# Reshaping a nanobody against an Acetobacter type III secretion protein

The surface this nanobody covered on its target, a type III secretion protein from Acetobacter, was mostly helical, with a mixture of hydrophobic, polar and charged side chains.

Target sequence, possibly a single domain: MTMPAALPPTVQMIQSMHSSHLQLRLPALRRETILRLQACTRLTGKLSDLFPSETFQQPPAAQTACEALASQTSHVIMQAGYRMSALTYWRELAKHVDKHSVTLIDSALGAELRLSAIRLGAQLAGHSPSPLTSPPTSTSPTEPQVLIRTLTDFAHSCLARWHMTLRAEYRPVARLKLPATNLPQAAAGHFDPVILYVAQEITGHV

Starting nanobody: QVQLVESGGGLVQAGGSLRLSCAASGSLSDFPRTGWYRQAPGKQRELVAAINIMGQEEYADSVKGRFTLSRDNAKNTVYLQMNSLKPEDTAVYYCNVKDDRDYWGQGTQVTVSS

Structure prediction before any mutation:
């Protein structure tokens, strides 16, 4: 079996970071041009010049699933945030059973995320100890649009918490995987178990 | 209520490129799903490309690798970059935003000559 060649760390970081960091530094370029440049291995040396040289220092080997998550692409990490949120709000997702609400939620989040979160959430709620805790608010949004916004905001709060709890060597790498805008208020620490659970699921790290 | 303003259609030779734009009222990052559909004469409206709130993208098989959807939240605009255009891409292109219901632009004609 032939092992694929590893990309150089600079190339890997440029190609896996959230594109908004490149956009911020190249404001005159169209977004589709940014995406094309980001994918181009030949130009990564020039793109890396937009950042301080220490940006691309590799952290030590990952020791936890949350650290292993930092090596994933920005797309995978953002999806992880939505999975953390959907698992936390699995009961609220399960309450929206009418065709209109299901169609809207699935258009926003994908049916796989909604259905798997309901199924897995119910299963995990019965575990001892459970990685799940009650959502940060006790409100039951009656409008599916409100639920979608609530899930989105909490996804970003979970990723902010994930970033905050990483060892100092991992925070710069992880920061570049999240949107360049200011991070929102981090989720409370009692959500660390669901954050860890999703990081383990995605990375396979024990 | 969402208002959609489209631009960028026109006539282009096969192999050429066009960039469609759709400016929306309100914040595009808050809409569940945003994208582009097209309708050729005598055919049903079909999905071309869409992006959901999670950033998952969907493309029609016939446009994969040639078309790129992007969203500029600062400008509240969604774009469709169309490269390597073929005569089969000739259609009216519609911007679509899904919120409490589907909202549609008026459409912009794209014509690809051989």
């Amino acid at each position: 079996m032939t092992m694929p060649a590893a990309l150089p760390p600079t190339v890997q970081m440029i190609q896996s970071m959230h594109s908004s960091h490149l956009q911020l530094r190249l404001p005159a370029l169209r977004r589709e041009t940014i995406l094309r440049l980001q994918a181009c291995t030949r130009l990564t040396g020039k793109l890396s010049d937009l950042f301080p040289s220490e940006t691309f220092q590799q952290p030590p080997a990952a020791q936890t699933a949350c650290e292993a998550l930092a090596s994933q692409t920005s797309h995978v990490i953002m999806q992880a945030g939505y999975r953390m949120s959907a698992l936390t709000y699995w009961r609220e997702l399960a309450k929206h059973v009418d065709k209109h609400s299901v169609t809207l939620i699935d258009s926003a989040l994908g049916a796989e995320l909604r259905l798997s979160a309901i199924r897995l959430g119910a299963q995990l709620a019965g575990h001892s100890p459970s990685p799940l805790t009650s959502p940060p608010t006790s409100t039951s949004p009656t409008e599916p649009q409100v639920l979608i916004r609530t899930l989105t905001d909490f996804a970003h709060s979970c990723l902010a918490r994930w970033h905050m709890t990483l060892r100092a060597e991992y925070r710069p790498v992880a920061r570049l995987k999240l949107p360049a805008t200011n991070l929102p208020q981090a989720a409370a620490g009692h959500f660390d178990p669901v954050i860890l659970y999703v990081a383990q699921e995605i990375t396979g790290h024990v | 209520q969402v208002q959609l303003v489209e631009s960028g259609g026109g006539l282009v030779q096969a192999g050429g490129s066009l960039r469609l734009s759709c400016a929306a009222s309100g914040s595009l990052s808050d809409f569940p799903r945003t994208g582009w559909y097209r309708q050729a004469p005598g055919k049903q409206r079909e999905l071309v490309a869409a992006i959901n709130i999670m950033g998952q993208e969907e493309y029609a098989d016939s446009v994969k690798g040639r078309f790129t959807l992007s969203r500029d939240n600062a400008k509240n605009t969604v774009y469709l970059q169309m490269n390597s255009l073929k005569p089969e891409d000739t259609a009216v292109y519609y911007c679509n935003v899904k919120d409490d219901r589907d909202y549609w632009g008026q459409g912009t004609q794209v014509t690809v000559s051989s």

None of these binders was made or assayed, so all structures and outcomes are predictions. Numbering runs sequentially along each chain and follows no antibody scheme. Each step applied replacements to the template, meaning the best nanobody so far.

## Step 1: P32L, I53A, D99W, D100H

These replacements spanned all three binding loops and removed two acids from CDR3. The starting nanobody had no reliable placement on the target, so its residues had no assignable contacts. The variant underperformed in silico. It could not be placed either, leaving the loss unexplained.

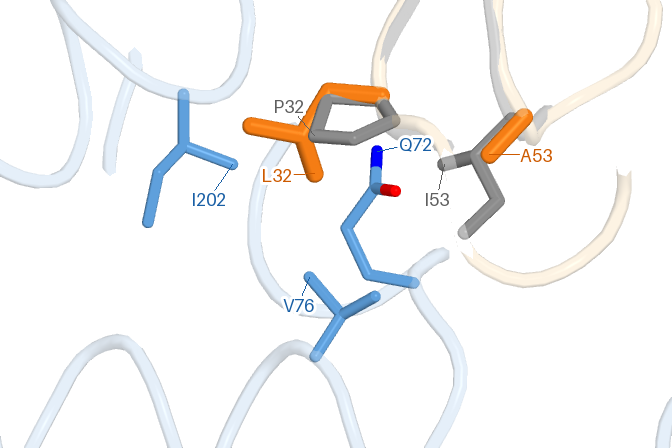
P32L and I53A on the variant's pose, with old side chains gray, new ones orange, and target Gln72, Val76 and Ile202 blue. Here and below, any dashes link polar atoms that lie close in one sampled model; the text follows the consensus of the predictions, so the two can differ.

## Step 2: N52Q, I53L

In CDR2, an amide was lengthened and a hydrophobic branch shifted, at positions with no known partners. Predicted affinity was lower, and no trustworthy binding mode emerged to show why.

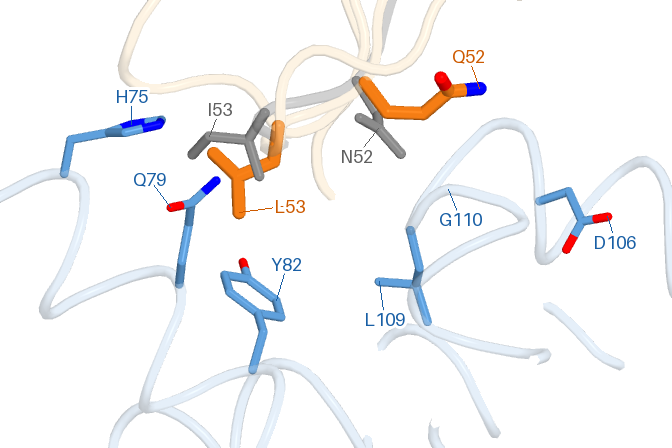
N52Q and I53L on the variant's pose, near target Gln79, Tyr82 and Leu109.

## Step 3: D30E, R33T, N52L, K98Y

The still unplaced template lost two positive charges, while its Asp30 was lengthened and its Asn52 became hydrophobic. The result was a predicted loss, with the docking again uncertain.

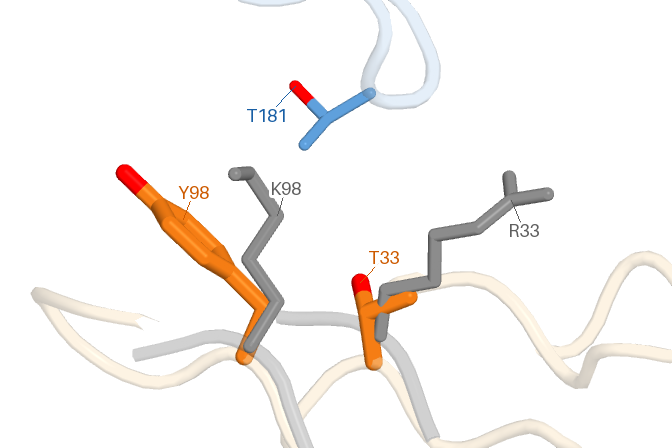
K98Y and R33T on the variant's pose, with target Thr181.

## Step 4: D30P, P32L, N52L, K98R

This step moved the CDR1 proline, added two leucines and kept binder position 98 positive, all without established contacts. The variant underperformed in silico. As in step 1, a combination containing Leu32 yielded no convincing complex.

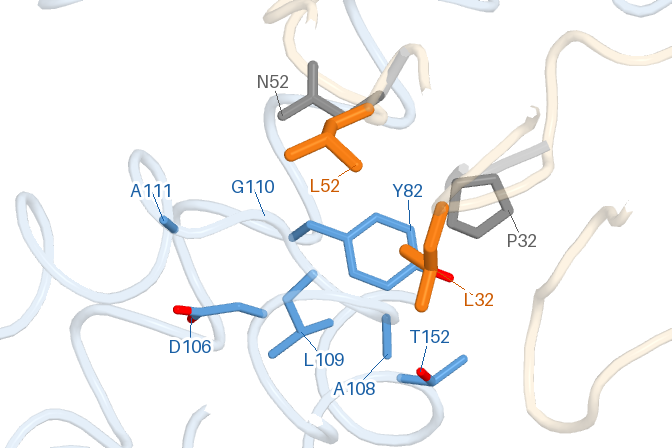
P32L and N52L on the variant's pose, near target Tyr82, Ala108 and Leu109.

## Step 5: N52P, I53L, G55L, D99A

CDR2 gained a proline and lost a flexible glycine, and CDR3 lost an acid. The old residues' partners were unknown. Predicted affinity was lower, and the structure was too uncertain to suggest a cause.

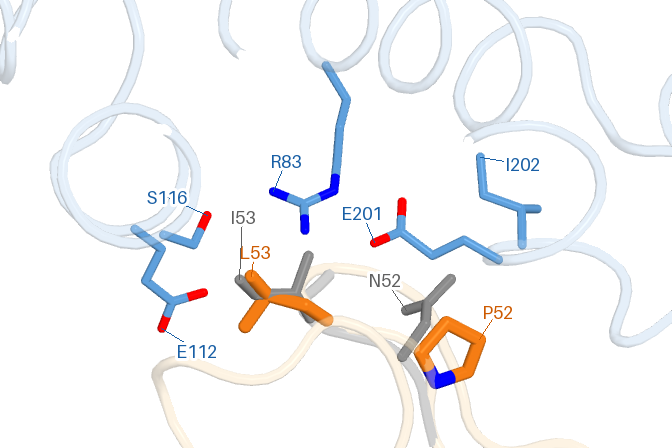
N52P and I53L on the variant's pose, near target Arg83, Glu112 and Ser116.

## Step 6: P32F

Pro32 in CDR1, with no assignable contacts, became phenylalanine. This brought a large predicted gain, and the variant became the template.

The nanobody now had a defined position, with its Phe32 nestled among target Leu104, Ala108, Gln145, Ile148 and Arg149. The ring probably anchored the loop by covering the aliphatic residues and the carbon stems of the glutamine and arginine.

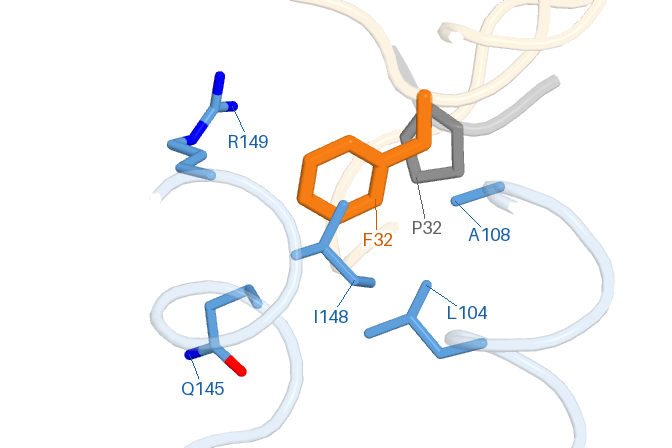
P32F among target Leu104, Ala108, Gln145, Ile148 and Arg149.

## Step 7: D30S, F32Q, R33K, I53V

Besides the Phe32 ring, this step replaced binder Asp30, hydrogen-bonded through backbone to target Arg149, and binder Arg33, which lay against target Ser107. Binder Ile53 had a backbone hydrogen bond with target Tyr82 and touched Ala108 and Thr152.

Predicted affinity was much lower, and the defined placement disappeared. Polar glutamine plausibly suited the ring's site poorly, although any of the replacements could have contributed.

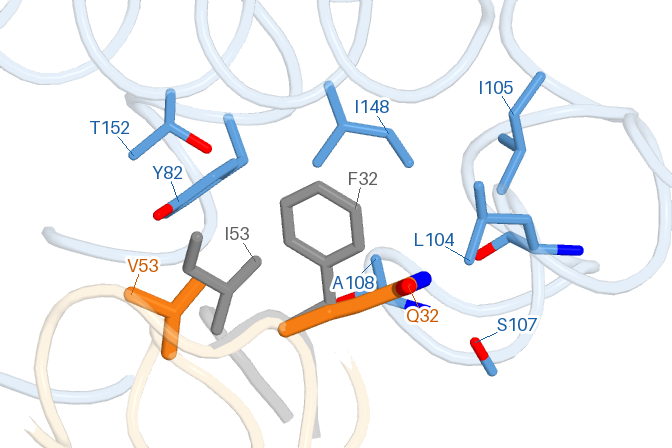
F32Q and I53V overlaid on the template pose, near target Tyr82, Leu104 and Ala108.

## Step 8: D30E, F32L, M54Y, D99Y

Binder Asp30 and Phe32 both met target Arg149. Binder Met54 made a backbone hydrogen bond with target Gln79 and rested against Tyr82, Leu109 and Leu113, while binder Asp99 only grazed target Leu104 and Arg149.

The variant underperformed badly in silico and docked unreliably. Leucine may have lacked the ring's breadth, or the tyrosines may have crowded the interface.

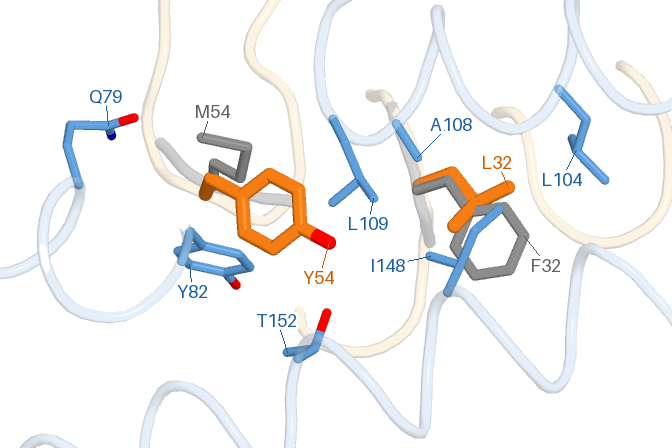
M54Y and F32L overlaid on the template pose, near target Tyr82, Leu109 and Ile148.

## Step 9: F32W, N52Y

Both binder residues grew. Each had touched target Ala108, whose backbone also formed a hydrogen bond with binder Asn52. A large predicted loss followed, with no dependable pose. Tyrosine probably could not reproduce the short amide's bond, and tryptophan may have been too bulky.

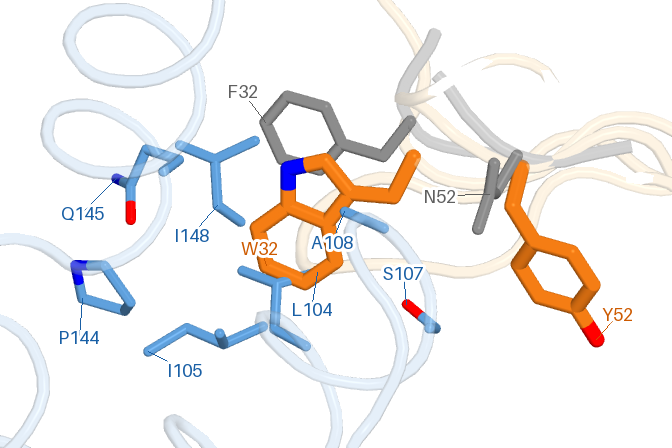
F32W and N52Y overlaid on the template pose, near target Leu104, Ala108 and Ile148.

## Step 10: D30P, F32M

Proline and methionine replaced the CDR1 residues engaging target Arg149. Predicted affinity was far lower, and the binding mode became uncertain. Proline could have distorted the loop, and flexible methionine was probably a poor substitute for a flat ring.

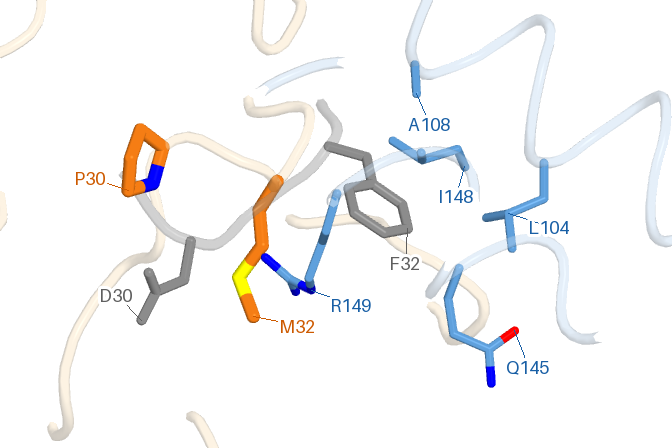
D30P and F32M overlaid on the template pose, near target Leu104, Ile148 and Arg149.

## Step 11: F32G

This replacement deleted the binder side chain lying between target Leu104 and Ile148. On its own it caused a large predicted loss and left no credible placement. Glycine presumably left the hydrophobic patch uncovered and loosened the loop.

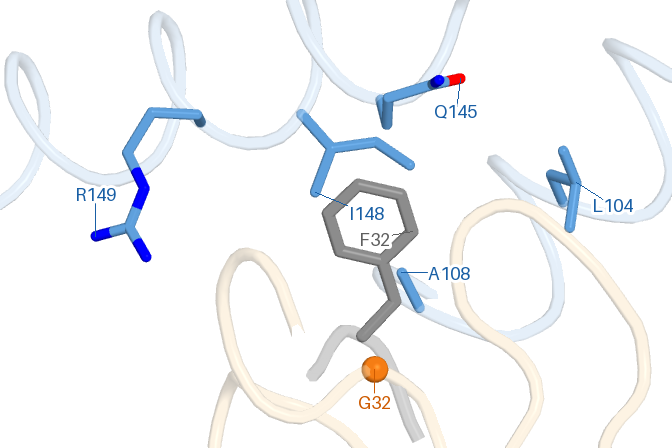
F32G with target Leu104, Ala108, Gln145, Ile148 and Arg149.

## Step 12: M54I, K98L

Binder Met54 had covered target Tyr82, Leu109 and Leu113, and binder Lys98 had leaned on target Leu104 and Ser107. The variant strongly outperformed the template in silico and took its place.

Binder Ile54 kept the backbone bond with target Gln79 and the packing against Tyr82 and Leu109, while binder Leu98 retained target Leu104. Binder Asp99 gained a salt bridge with target Arg149. Meanwhile, binder Ile53 lost its bond to target Tyr82, and binder Asp100 left target Gln145.

Leucine likely suited a hydrophobic neighbor better than lysine did, and isoleucine has less flexibility to surrender than methionine. Neither replacement was tried alone.

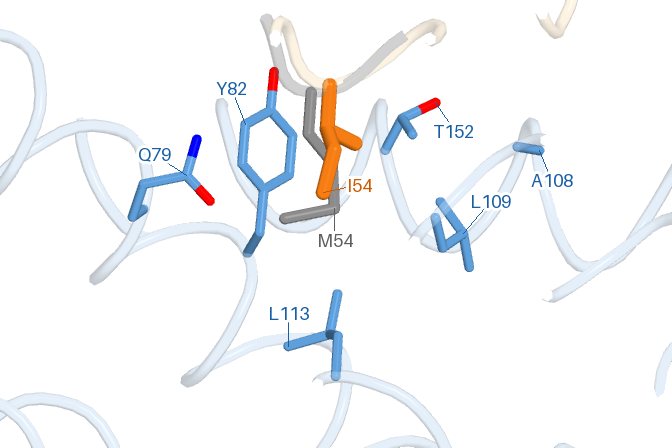
M54I with target Gln79, Tyr82, Leu109 and Leu113.

## Step 13: I53F, I54M

Binder Ile53, against target Ala108, became aromatic, and binder Ile54, against target Tyr82 and Leu109, reverted to methionine. The predicted loss was large, with no secure docking. Since Met54 had allowed a defined pose earlier, crowding by Phe53 was a plausible contributor.

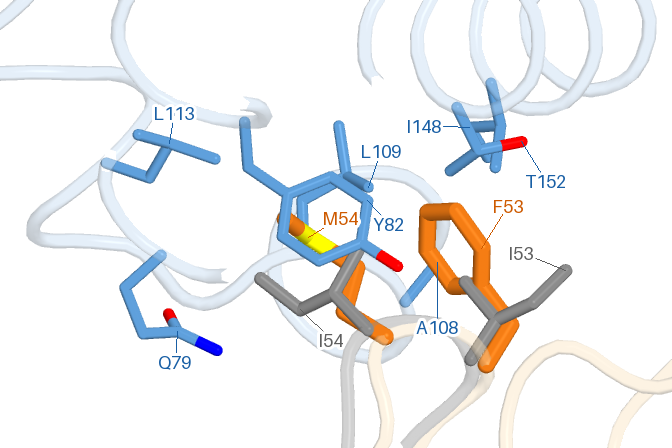
I53F and I54M overlaid on the template pose, near target Tyr82, Ala108 and Leu109.

## Step 14: D30W, F32N, L98F, D100N

Binder Asp30 had bonded to target Arg149, binder Phe32 and Leu98 shared target Leu104, and binder Asp100 just brushed target His100. Predicted affinity was much lower, and the complex was poorly defined. Losing the ring probably mattered, though new bulk elsewhere could also have interfered.

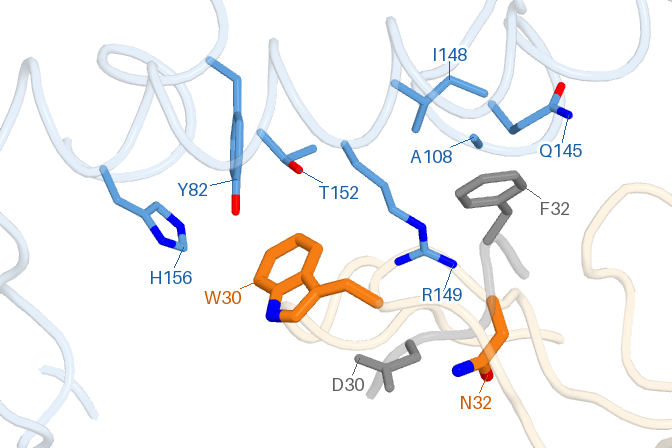
F32N and D30W overlaid on the template pose, near target Ile148, Arg149 and Thr152.

## Step 15: D30Q, T34M, E57L, D100E

Binder Asp30 had its backbone bond with target Arg149, and binder Asp100 scarcely reached target His100. The nanobody's Thr34 and Glu57 made no lasting target contact. Predicted affinity was higher, and all four replacements entered the template.

Binder Gln30 preserved the bond, and binder Glu100 packed against target Gln145, perhaps through its longer reach. Met34 and Leu57 still lacked steady partners on the target, so contacts did not explain any part they played.

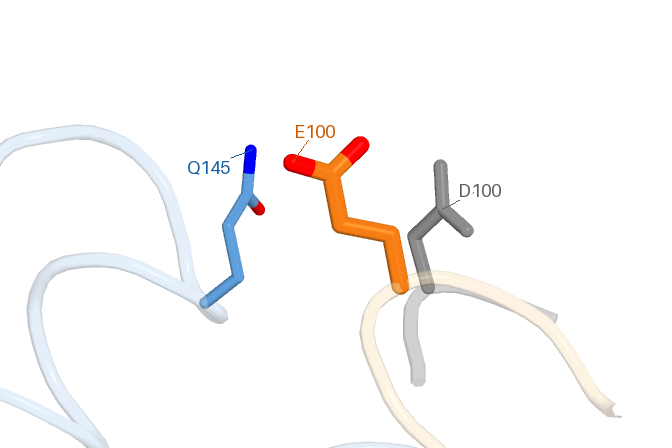
D100E beside target Gln145.

## Step 16: F32V, I53Q, L98M, D99Y

Binder Phe32 and Leu98 had covered target Leu104, binder Ile53 touched target Ala108 and Thr152, and binder Asp99 paired with target Arg149. The variant underperformed heavily in silico and could not be placed reliably. Reduced hydrophobic coverage and removal of the salt bridge were both likely costs.

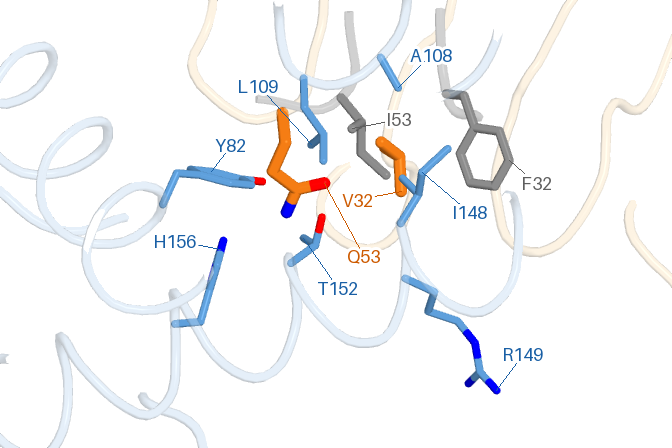
F32V and I53Q with target Tyr82, Ala108, Ile148 and Thr152.

## Step 17: F32W

Tryptophan alone replaced the binder ring that contacted target Leu104, Ala108, Gln145, Ile148 and Arg149. The outcome was a large predicted loss.

Trp32 kept all those partners except Arg149. However, binder Gln30 and Asp99 lost their bonds to target Arg149, and binder Leu98 lost target Leu104. The larger ring apparently fitted only by displacing its neighbors.

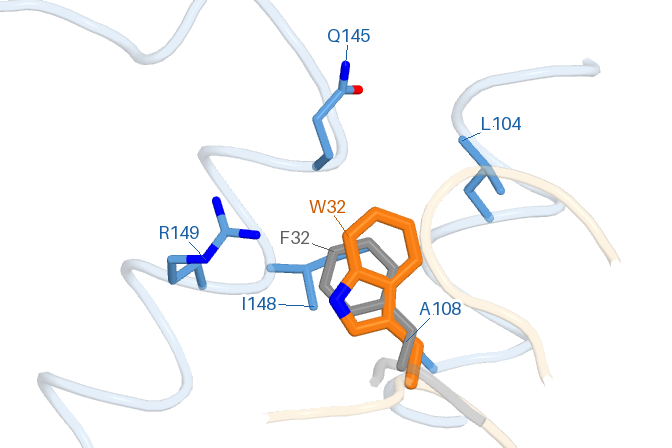
F32W among target Leu104, Ala108, Gln145, Ile148 and Arg149.

## Step 18: F32D, E100N

Binder Phe32 became an acid and binder Glu100 a shorter amide. Both had touched target Gln145. Predicted affinity was far lower, with no clear binding mode. Burying a carboxylate beside target Leu104 and Ile148 was probably costly, though E100N was not tested separately.

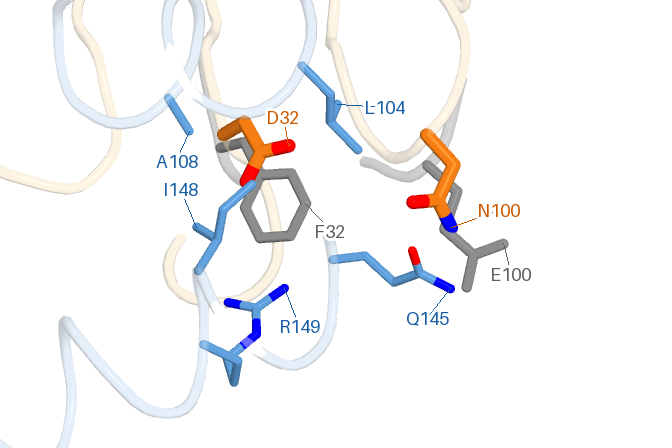
F32D and E100N overlaid on the template pose, near target Leu104, Gln145 and Ile148.

## What the target wanted from a binder

The best design came from step 15: QVQLVESGGGLVQAGGSLRLSCAASGSLSQFFRMGWYRQAPGKQRELVAAINIIGQLEYADSVKGRFTLSRDNAKNTVYLQMNSLKPEDTAVYYCNVLDERDYWGQGTQVTVSS

It carried D30Q, P32F, T34M, M54I, E57L, K98L and D100E, had a confidently modelled interface, and far outperformed the start in silico.

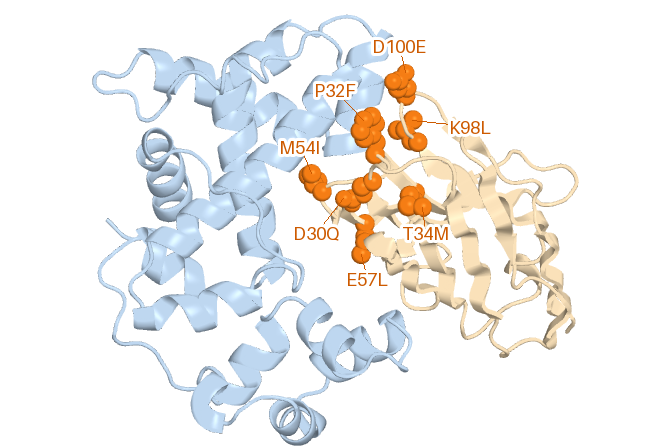
The final complex, with the target pale blue, the binder pale orange and side chains changed from the start as orange spheres.

Above all, the predictions favored phenylalanine at binder position 32, over target Leu104, Ala108 and Ile148. Glycine and tryptophan each produced large predicted losses alone, and every combination removing Phe32 also underperformed.

Other preferences were less certain because they rested on grouped replacements. In CDR2, the models favored a small amide at 52, bonding to the backbone of target Ala108, and isoleucines at 53 and 54, covering target Ala108, Thr152, Tyr82 and Leu109. In CDR3, they favored leucine at 98 against target Leu104, an acid at 99 for target Arg149, and glutamate at 100 beside target Gln145. Binder position 30 kept its backbone bond as either aspartate or glutamine.

Unchanged residues completed the interface. Binder Arg33 rested on target Ser107, while framework Arg19, Ser70 and Gln81 met target Glu32 through a salt bridge, a hydrogen bond and packing, respectively.

The predictions argued against a smaller, larger or polar residue at binder position 32 and, more tentatively, against aromatic bulk at 52 to 54 or removal of the acid at 99.